# Designing a minibinder for a DjlA N-terminal domain-containing protein

The starting design is a 67-residue minibinder that lays two helices against its target, a bacterial co-chaperone DjlA N-terminal domain-containing protein.

Target sequence: MSVNRQEYLDIISIVSHLARSDGDIADSEKKVLMTLFKAIGVTKEEQAAIKAKTSIGALLEEIQSDEAKSALVDTLALVAGADGVFEDEERAFITKVMTRIGMEPSAHPYFQDGGDLDIKTVRANVKQILEALKSATS

Starting binder: DFDMAKYPNGFAFGRNMLIEFFYLQLAVQADEKGDEKLMEKYLRKASRHLKLAVRNFFRAEAAAERQ

A model of the two together, with the target as the first chain:
Amino acid sequence: MSVNRQEYLDIISIVSHLARSDGDIADSEKKVLMTLFKAIGVTKEEQAAIKAKTSIGALLEEIQSDEAKSALVDTLALVAGADGVFEDEERAFITKVMTRIGMEPSAHPYFQDGGDLDIKTVRANVKQILEALKSATS
Amino acid sequence: DFDMAKYPNGFAFGRNMLIEFFYLQLAVQADEKGDEKLMEKYLRKASRHLKLAVRNFFRAEAAAERQ
């Protein structure tokens, strides 16, 4: 059990909240959001809970288990390294996320000194990361 | 909390993060079907959108700091 459904929904809530524009969601974001909800099977009740959340900081505080923290960072590492290029801005962003959830970069298997992404190790573990994400959506 | 949606770059950050998650879910589905080429294509699309999102995040942060 790497990530429970509520922790996964909290991750989605973070992304959905960030897309909100001043009280209204643009029509193009509504389409993307509805497509995502359908693809991962989010219920109407869960959608209402996501829309009711108002604070990204509070949502990040709900990510408490080491498994959920690792899943978040694993996902960011996978996507950041997928094209073989890891940019300085990506390093800074992921480092901010890890700091916010209390994770040291050196403690994570995909990062090296200074927060550099170990792309070779990430690419060797693509299937494992995707399997963990698939389990969270089931 | 800082409301990124009040800044144009904050809106673009959120939009690109949603699109990134969309492609990530498509990559999972392609992997389940054993279509590794499609899975990798979707991961690359997700990666491009993450890079765009991160660029916008820091630009929105800088805009908020000026106010």

On the binder's first helix, L18 and F21 meet a nonpolar patch around target V15. On the second, S47 and L50 rest against target V79, while K51 forms salt bridges with target D83 and E90.

The structures and binding effects described here, however plausible, are computed rather than measured. Each trial makes one or more replacements in the best binder so far, called the reference.

## Trial 1: L18I

L18I likely makes a poorer binder than the reference. The original leucine lies against target V15, A19 and L33. The variant cannot be placed reliably, so its contacts are unknown. Isoleucine branches closer to the backbone, which may suit this helical site less well.

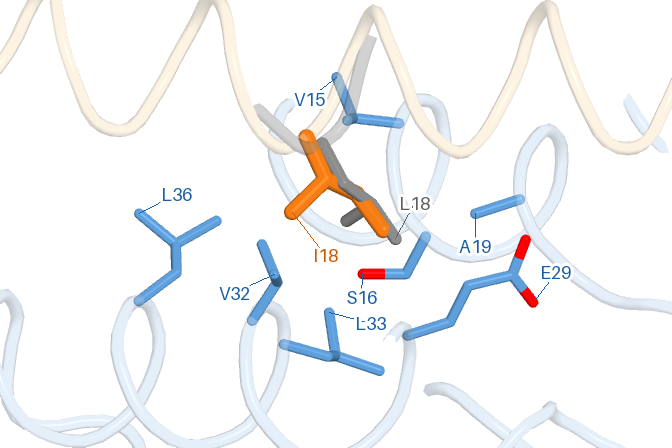
Binder L18I, with the old side chain gray, the new one orange, and target residues including V15, A19 and L33 blue. In every panel, a dashed line is a polar contact in that particular model; the text follows the consensus of the predictions, so the two can differ.

## Trial 2: I19Y

Compared with the reference, the binder carrying I19Y shows a predicted gain in affinity. On the first helix, isoleucine only grazes target V32, whereas tyrosine packs against it. Binder L18 also gains contact with target E29, and binder F22 with target V32. The larger ring plausibly fills space left open by isoleucine. This variant becomes the reference.

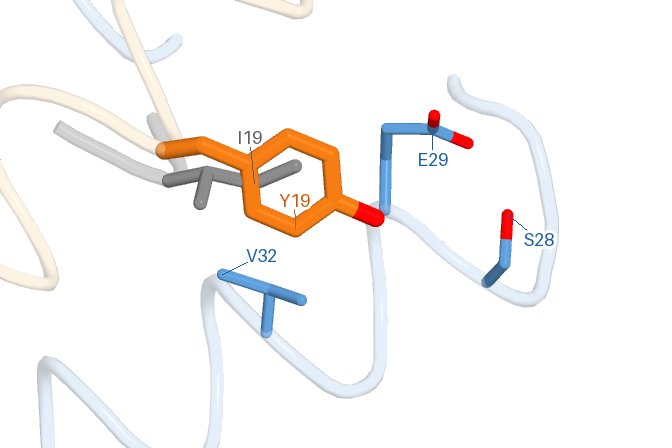
Binder I19Y beside target S28, E29 and V32.

## Trial 3: A5S, V28I and L50M

Following A5S, V28I and L50M, the complex is predicted to be about equally stable. In the binder's opening loop, serine trades a faint contact with target R20 for a hydrogen bond to target D22. Isoleucine adds target K134 to its L133 contact, and methionine reaches beyond target V79 and A80 to L76 and I94.

Losses elsewhere, including binder Q29's hydrogen bond to the backbone of target A39, may offset these gains. None of the replacements is kept.

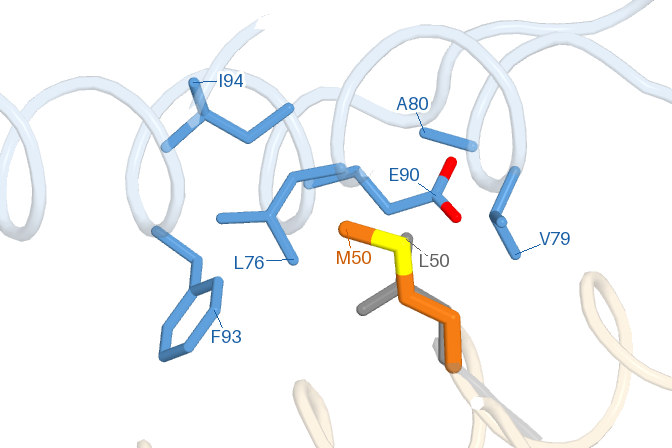
Binder L50M among target L76, V79, A80 and I94.

## Trial 4: L43D

L43D versus the reference gives a large predicted advantage to the reference. This second-helix leucine only brushes target A82 and V126, and the variant has no dependable placement. Such light contacts do not explain the size of the loss, though putting a charge in nonpolar surroundings is probably costly.

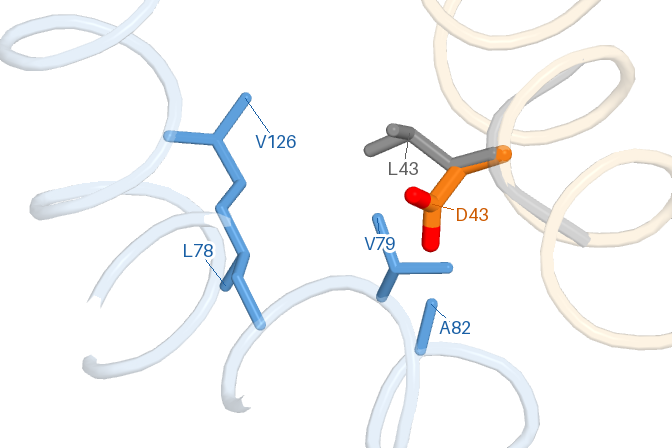
Binder L43D, overlaid on the earlier design's pose, near target L78, A82 and V126.

## Trial 5: E32I

With E32I, modelled binding holds steady. Both side chains lie against target K134 from the first helix, suggesting that this contact does not need a negative charge. Binder Q25 and Q29 lose contact with target I40 and A39, respectively, at no evident cost. The reference stays.

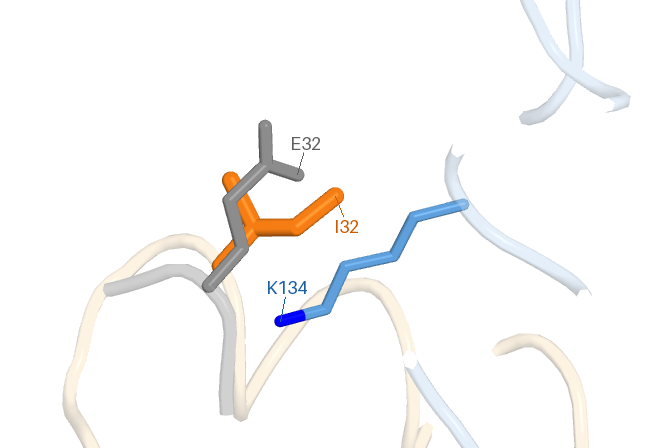
Binder E32I next to target K134.

## Trial 6: R15K

Within the binder, R15K leaves predicted affinity about the same. Lysine preserves arginine's packing and salt bridge with target E29, so either positive side chain appears to serve at this first-helix position. The reference keeps arginine.

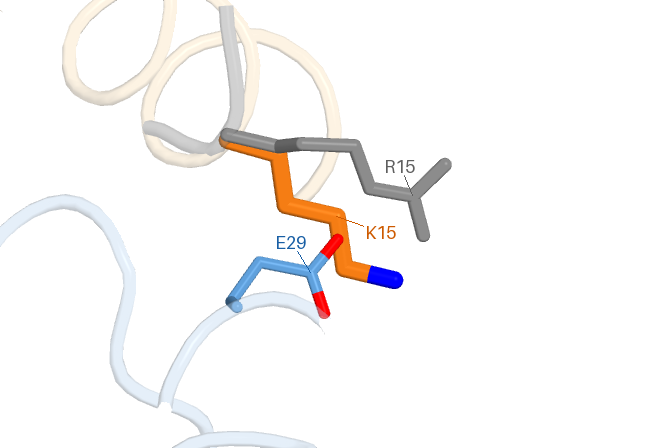
Binder R15K facing target E29.

## Trial 7: A5Y

A5Y likely leaves the binder on par with the reference. The loop alanine scarcely reaches target R20, while tyrosine lies against target L18, S21 and I56. The added contacts bring no clear benefit, perhaps because holding a loop in place has its own cost. Alanine stays.

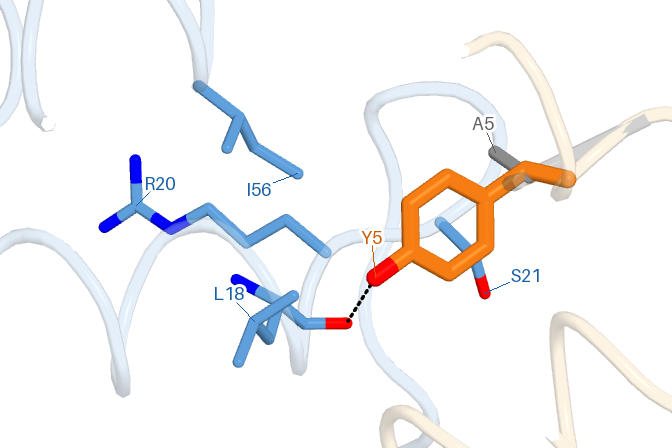
Binder A5Y with target L18, R20, S21 and I56.

## Trial 8: L18Y

Compared with the reference, the binder carrying L18Y shows a computed loss of affinity. Leucine touches target V15, A19, E29 and V32; tyrosine instead meets target S16 and L33, and binder F11 loses contact with target S21. Together with L18I, this suggests a site sensitive to side-chain shape. Leucine is retained.

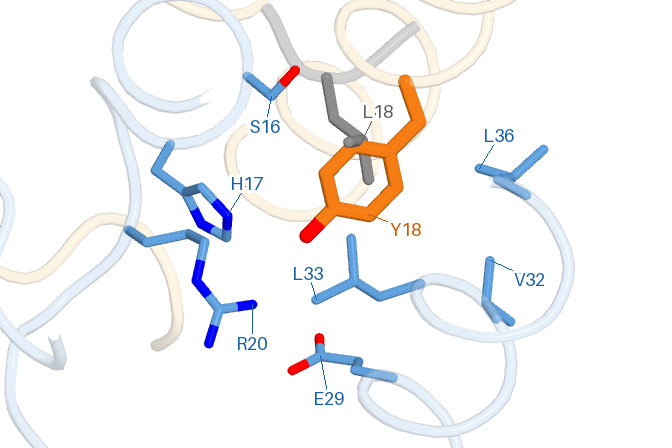
Binder L18Y near target S16, E29, V32 and L33.

## Trial 9: F21E

Following F21E, the complex is expected to be far less stable. The phenylalanine ring covers target I11 and V15, and no trustworthy arrangement emerges for the variant. Glutamate probably both sacrifices hydrophobic packing and brings a charge onto a surface that cannot compensate for it. The reference is unchanged.

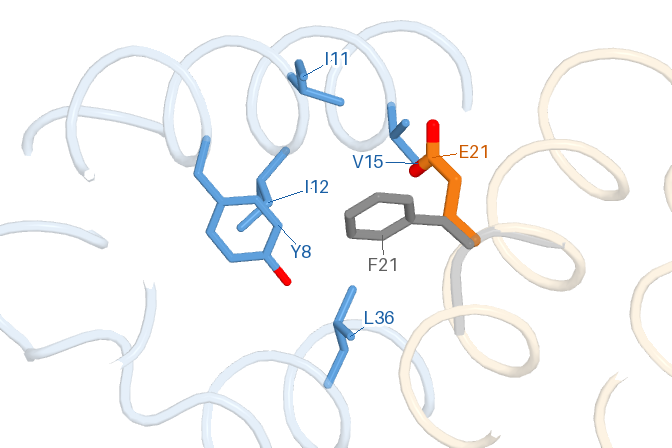
Binder F21E, superimposed on the earlier design's pose, beside target Y8, I11 and V15.

## Trial 10: M17R, F21M and S47L

M17R, F21M and S47L versus the reference: predicted binding strongly favors the reference, which stays. There, binder M17 lightly touches target V15 and L76, binder F21 covers target I11 and V15, and binder S47 hydrogen-bonds to the backbone of target V79.

The variant's position is uncertain. A charge near nonpolar residues, a missing ring and a missing hydroxyl could each hurt, but their effects cannot be separated.

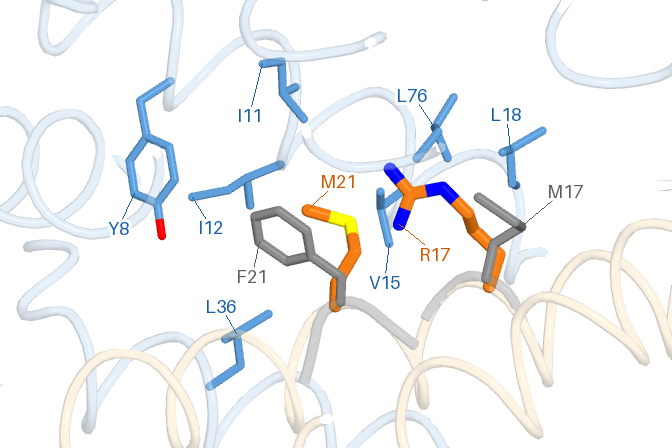
Binder F21M and M17R, laid onto the earlier design's pose, with target I11, V15 and L76.

## Trial 11: G14Y, L18Y and K51I

With G14Y, L18Y and K51I, modelled binding drops sharply. The variant cannot be positioned with confidence, so the old contacts are the guide. Binder G14 sits close to target L18 and A19, where tyrosine may be too bulky. Isoleucine cannot reproduce binder K51's salt bridges to target D83 and E90, or its hydrogen bonds to the backbone of target A80 and V85.

L18Y is already unfavorable alone, and the other replacements' shares are unresolved. All are discarded.

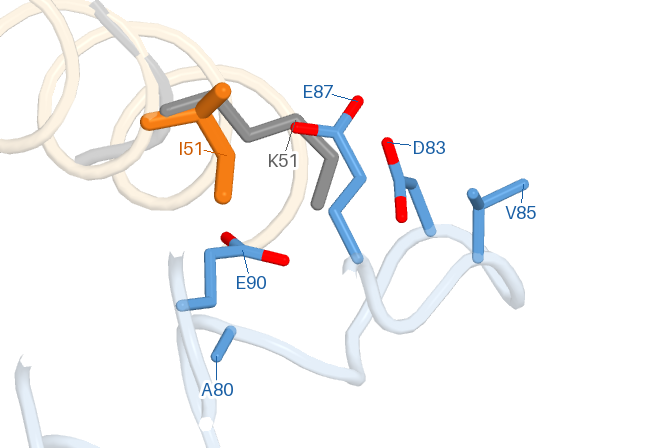
Binder K51I, overlaid on the earlier design's pose, near target D83, V85 and E90.

## Trial 12: F11R

Within the binder, F11R greatly increases predicted affinity. Early in the first helix, phenylalanine rests on target A19, R20 and S21, whereas arginine only skims target L18 and S21. Elsewhere, binder F13 gains target I56, binder L18 exchanges target V15 for L33, and binder E32 forms a salt bridge with target K134.

Arginine's own contacts do not explain so large a gain. A positive charge near target D22 may help, as may the shifts elsewhere. This variant becomes the reference.

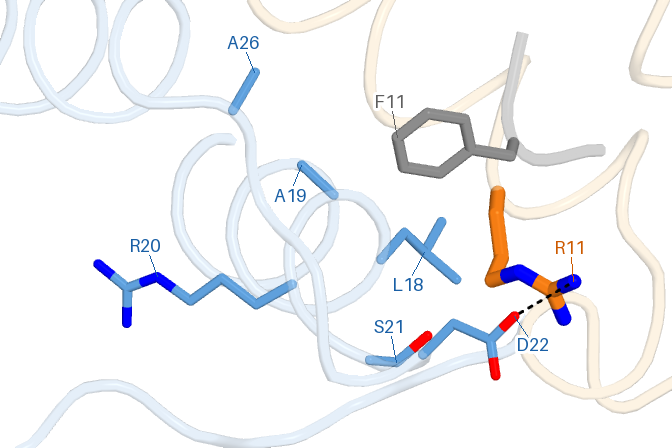
Binder F11R beside target L18, A19, R20, S21 and D22.

## Trial 13: R15N, F21V and D31T

R15N, F21V and D31T together likely make a poorer binder than the reference. Asparagine still touches target E29 but loses the salt bridge. Valine keeps target V15 while giving up Y8 and I11. Threonine loses aspartate's salt bridge to target K127 and only grazes L130. Any of these first-helix losses could contribute, and the reference stands.

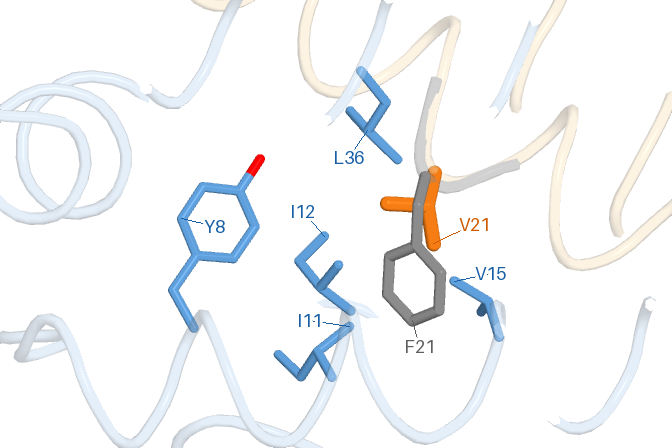
Binder F21V facing target Y8, I11 and V15.

## Trial 14: R11K, G14A and D31Y

Compared with the reference, the binder carrying R11K, G14A and D31Y shows a predicted gain in affinity. Lysine forms a salt bridge with target D22. Alanine settles against target V15 and L18, which glycine hardly reaches, and it generally favors helices too. Tyrosine gives up the salt bridge to target K127 but still lies along K127 and L130, adding a hydrogen bond to target E131.

Each change is chemically reasonable, but the credit belongs to the set, which enters the reference.

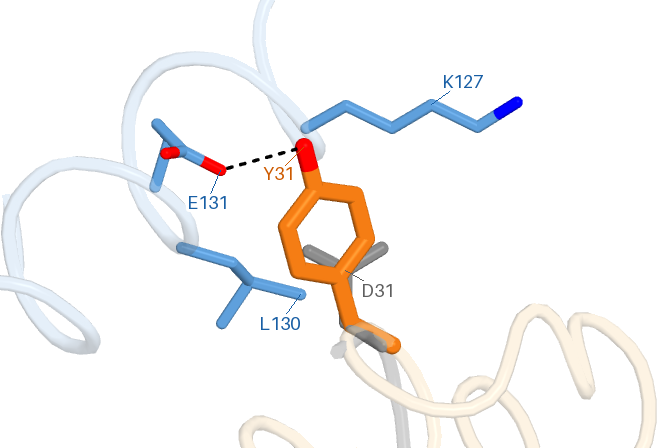
Binder D31Y alongside target K127, L130 and E131.

## Trial 15: D1Q, K11W and L18F

Following D1Q, K11W and L18F, the modelled complex is far less stable. Binder D1 hydrogen-bonds to target S55 and the G57 backbone and pairs with target R100; glutamine makes no lasting contact. Binder D3 and M4 also lose their hold on target T54, suggesting that the opening loop loosens.

Tryptophan touches target S21 but forfeits the D22 salt bridge. Phenylalanine keeps leucine's partners and adds target A19. The lost polar interactions offer a plausible explanation, although no replacement is isolated. None is kept.

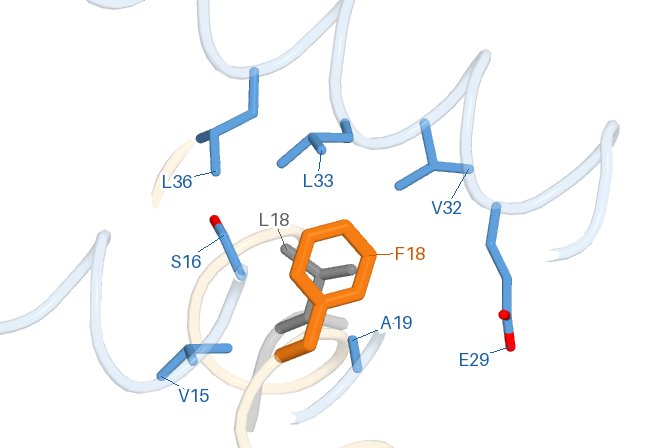
Binder L18F among target V15, A19, V32 and L33.

## Trial 16: L18E, S47G and L50V

L18E, S47G and L50V versus the reference: the reference has a large computed advantage. Glutamate keeps target L33 but loses V15 and V32. Glycine removes the hydrogen bond to the backbone of target V79, and valine no longer reaches target A80. Contacts thin at these sites on both helices, so the penalty may be shared. The set is dropped.

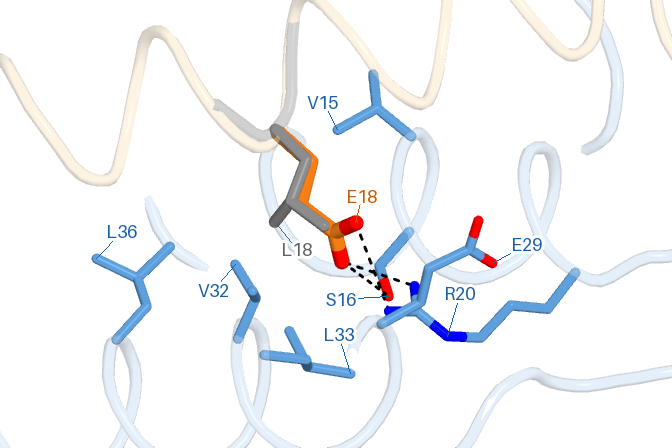
Binder L18E near target V15, V32 and L33.

## Trial 17: E36Q

With E36Q, predicted binding holds steady. The second-helix glutamate pairs with target K127, whereas glutamine finds no consistent partner. That salt bridge apparently contributes little, perhaps because water competes for both charges. The reference keeps glutamate.

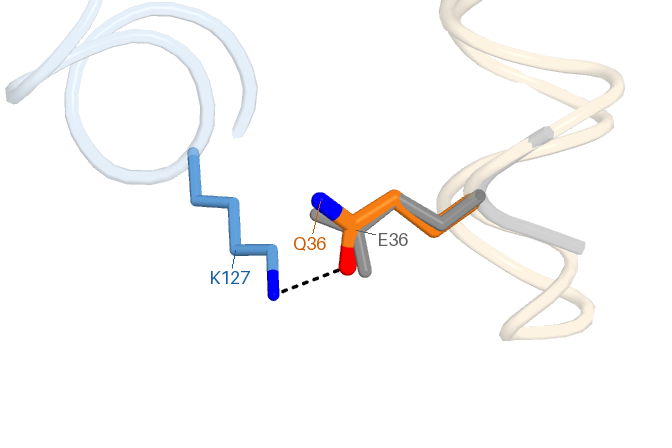
Binder E36Q beside target K127.

## The final design

The best design is the reference established in trial 14. It carries F11K, G14A, I19Y and D31Y relative to the start and is predicted to bind far better, with a confidently modelled interface.

Final binder: DFDMAKYPNGKAFARNMLYEFFYLQLAVQAYEKGDEKLMEKYLRKASRHLKLAVRNFFRAEAAAERQ

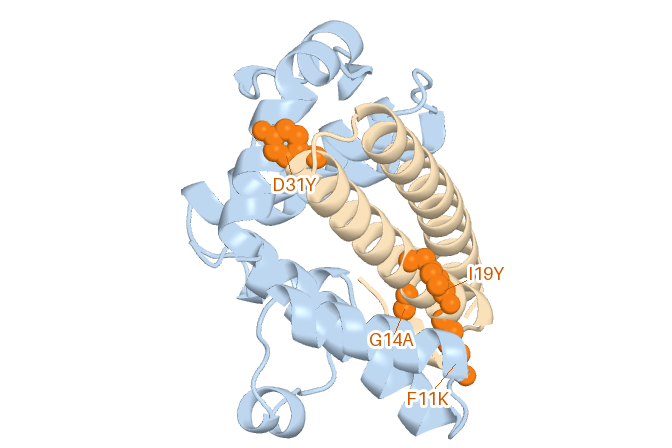
The final complex, with the target pale blue, the binder pale orange, and side chains that differ from the start as orange spheres.

## What this target wants from a binder

The predictions favor a closely fitted nonpolar center on the binder's first helix: leucine at 18 against target V15, V32 and L33, and phenylalanine at 21 against target Y8 and I11. Tyrosine at 19 extends the packing over target V32 and hydrogen-bonds to S28. At binder position 11, near target D22, they favor a positive side chain over an aromatic one. Alanine at 14 and tyrosine at 31 are supported only together with lysine at 11.

On the second helix, they favor keeping leucine at 43, beside target L78 and L130. Binder S47 and L50 at target V79, binder K51 at target D83 and E90, and binder D1 at target R100 also appear worth preserving, though that evidence comes from combined replacements. Binder positions 5, 15, 32 and 36 tolerate the single replacements tried.

The predictions disfavor acidic side chains at binder positions 21 and 43 and every tested departure from leucine at 18, and they do not always reward added contacts.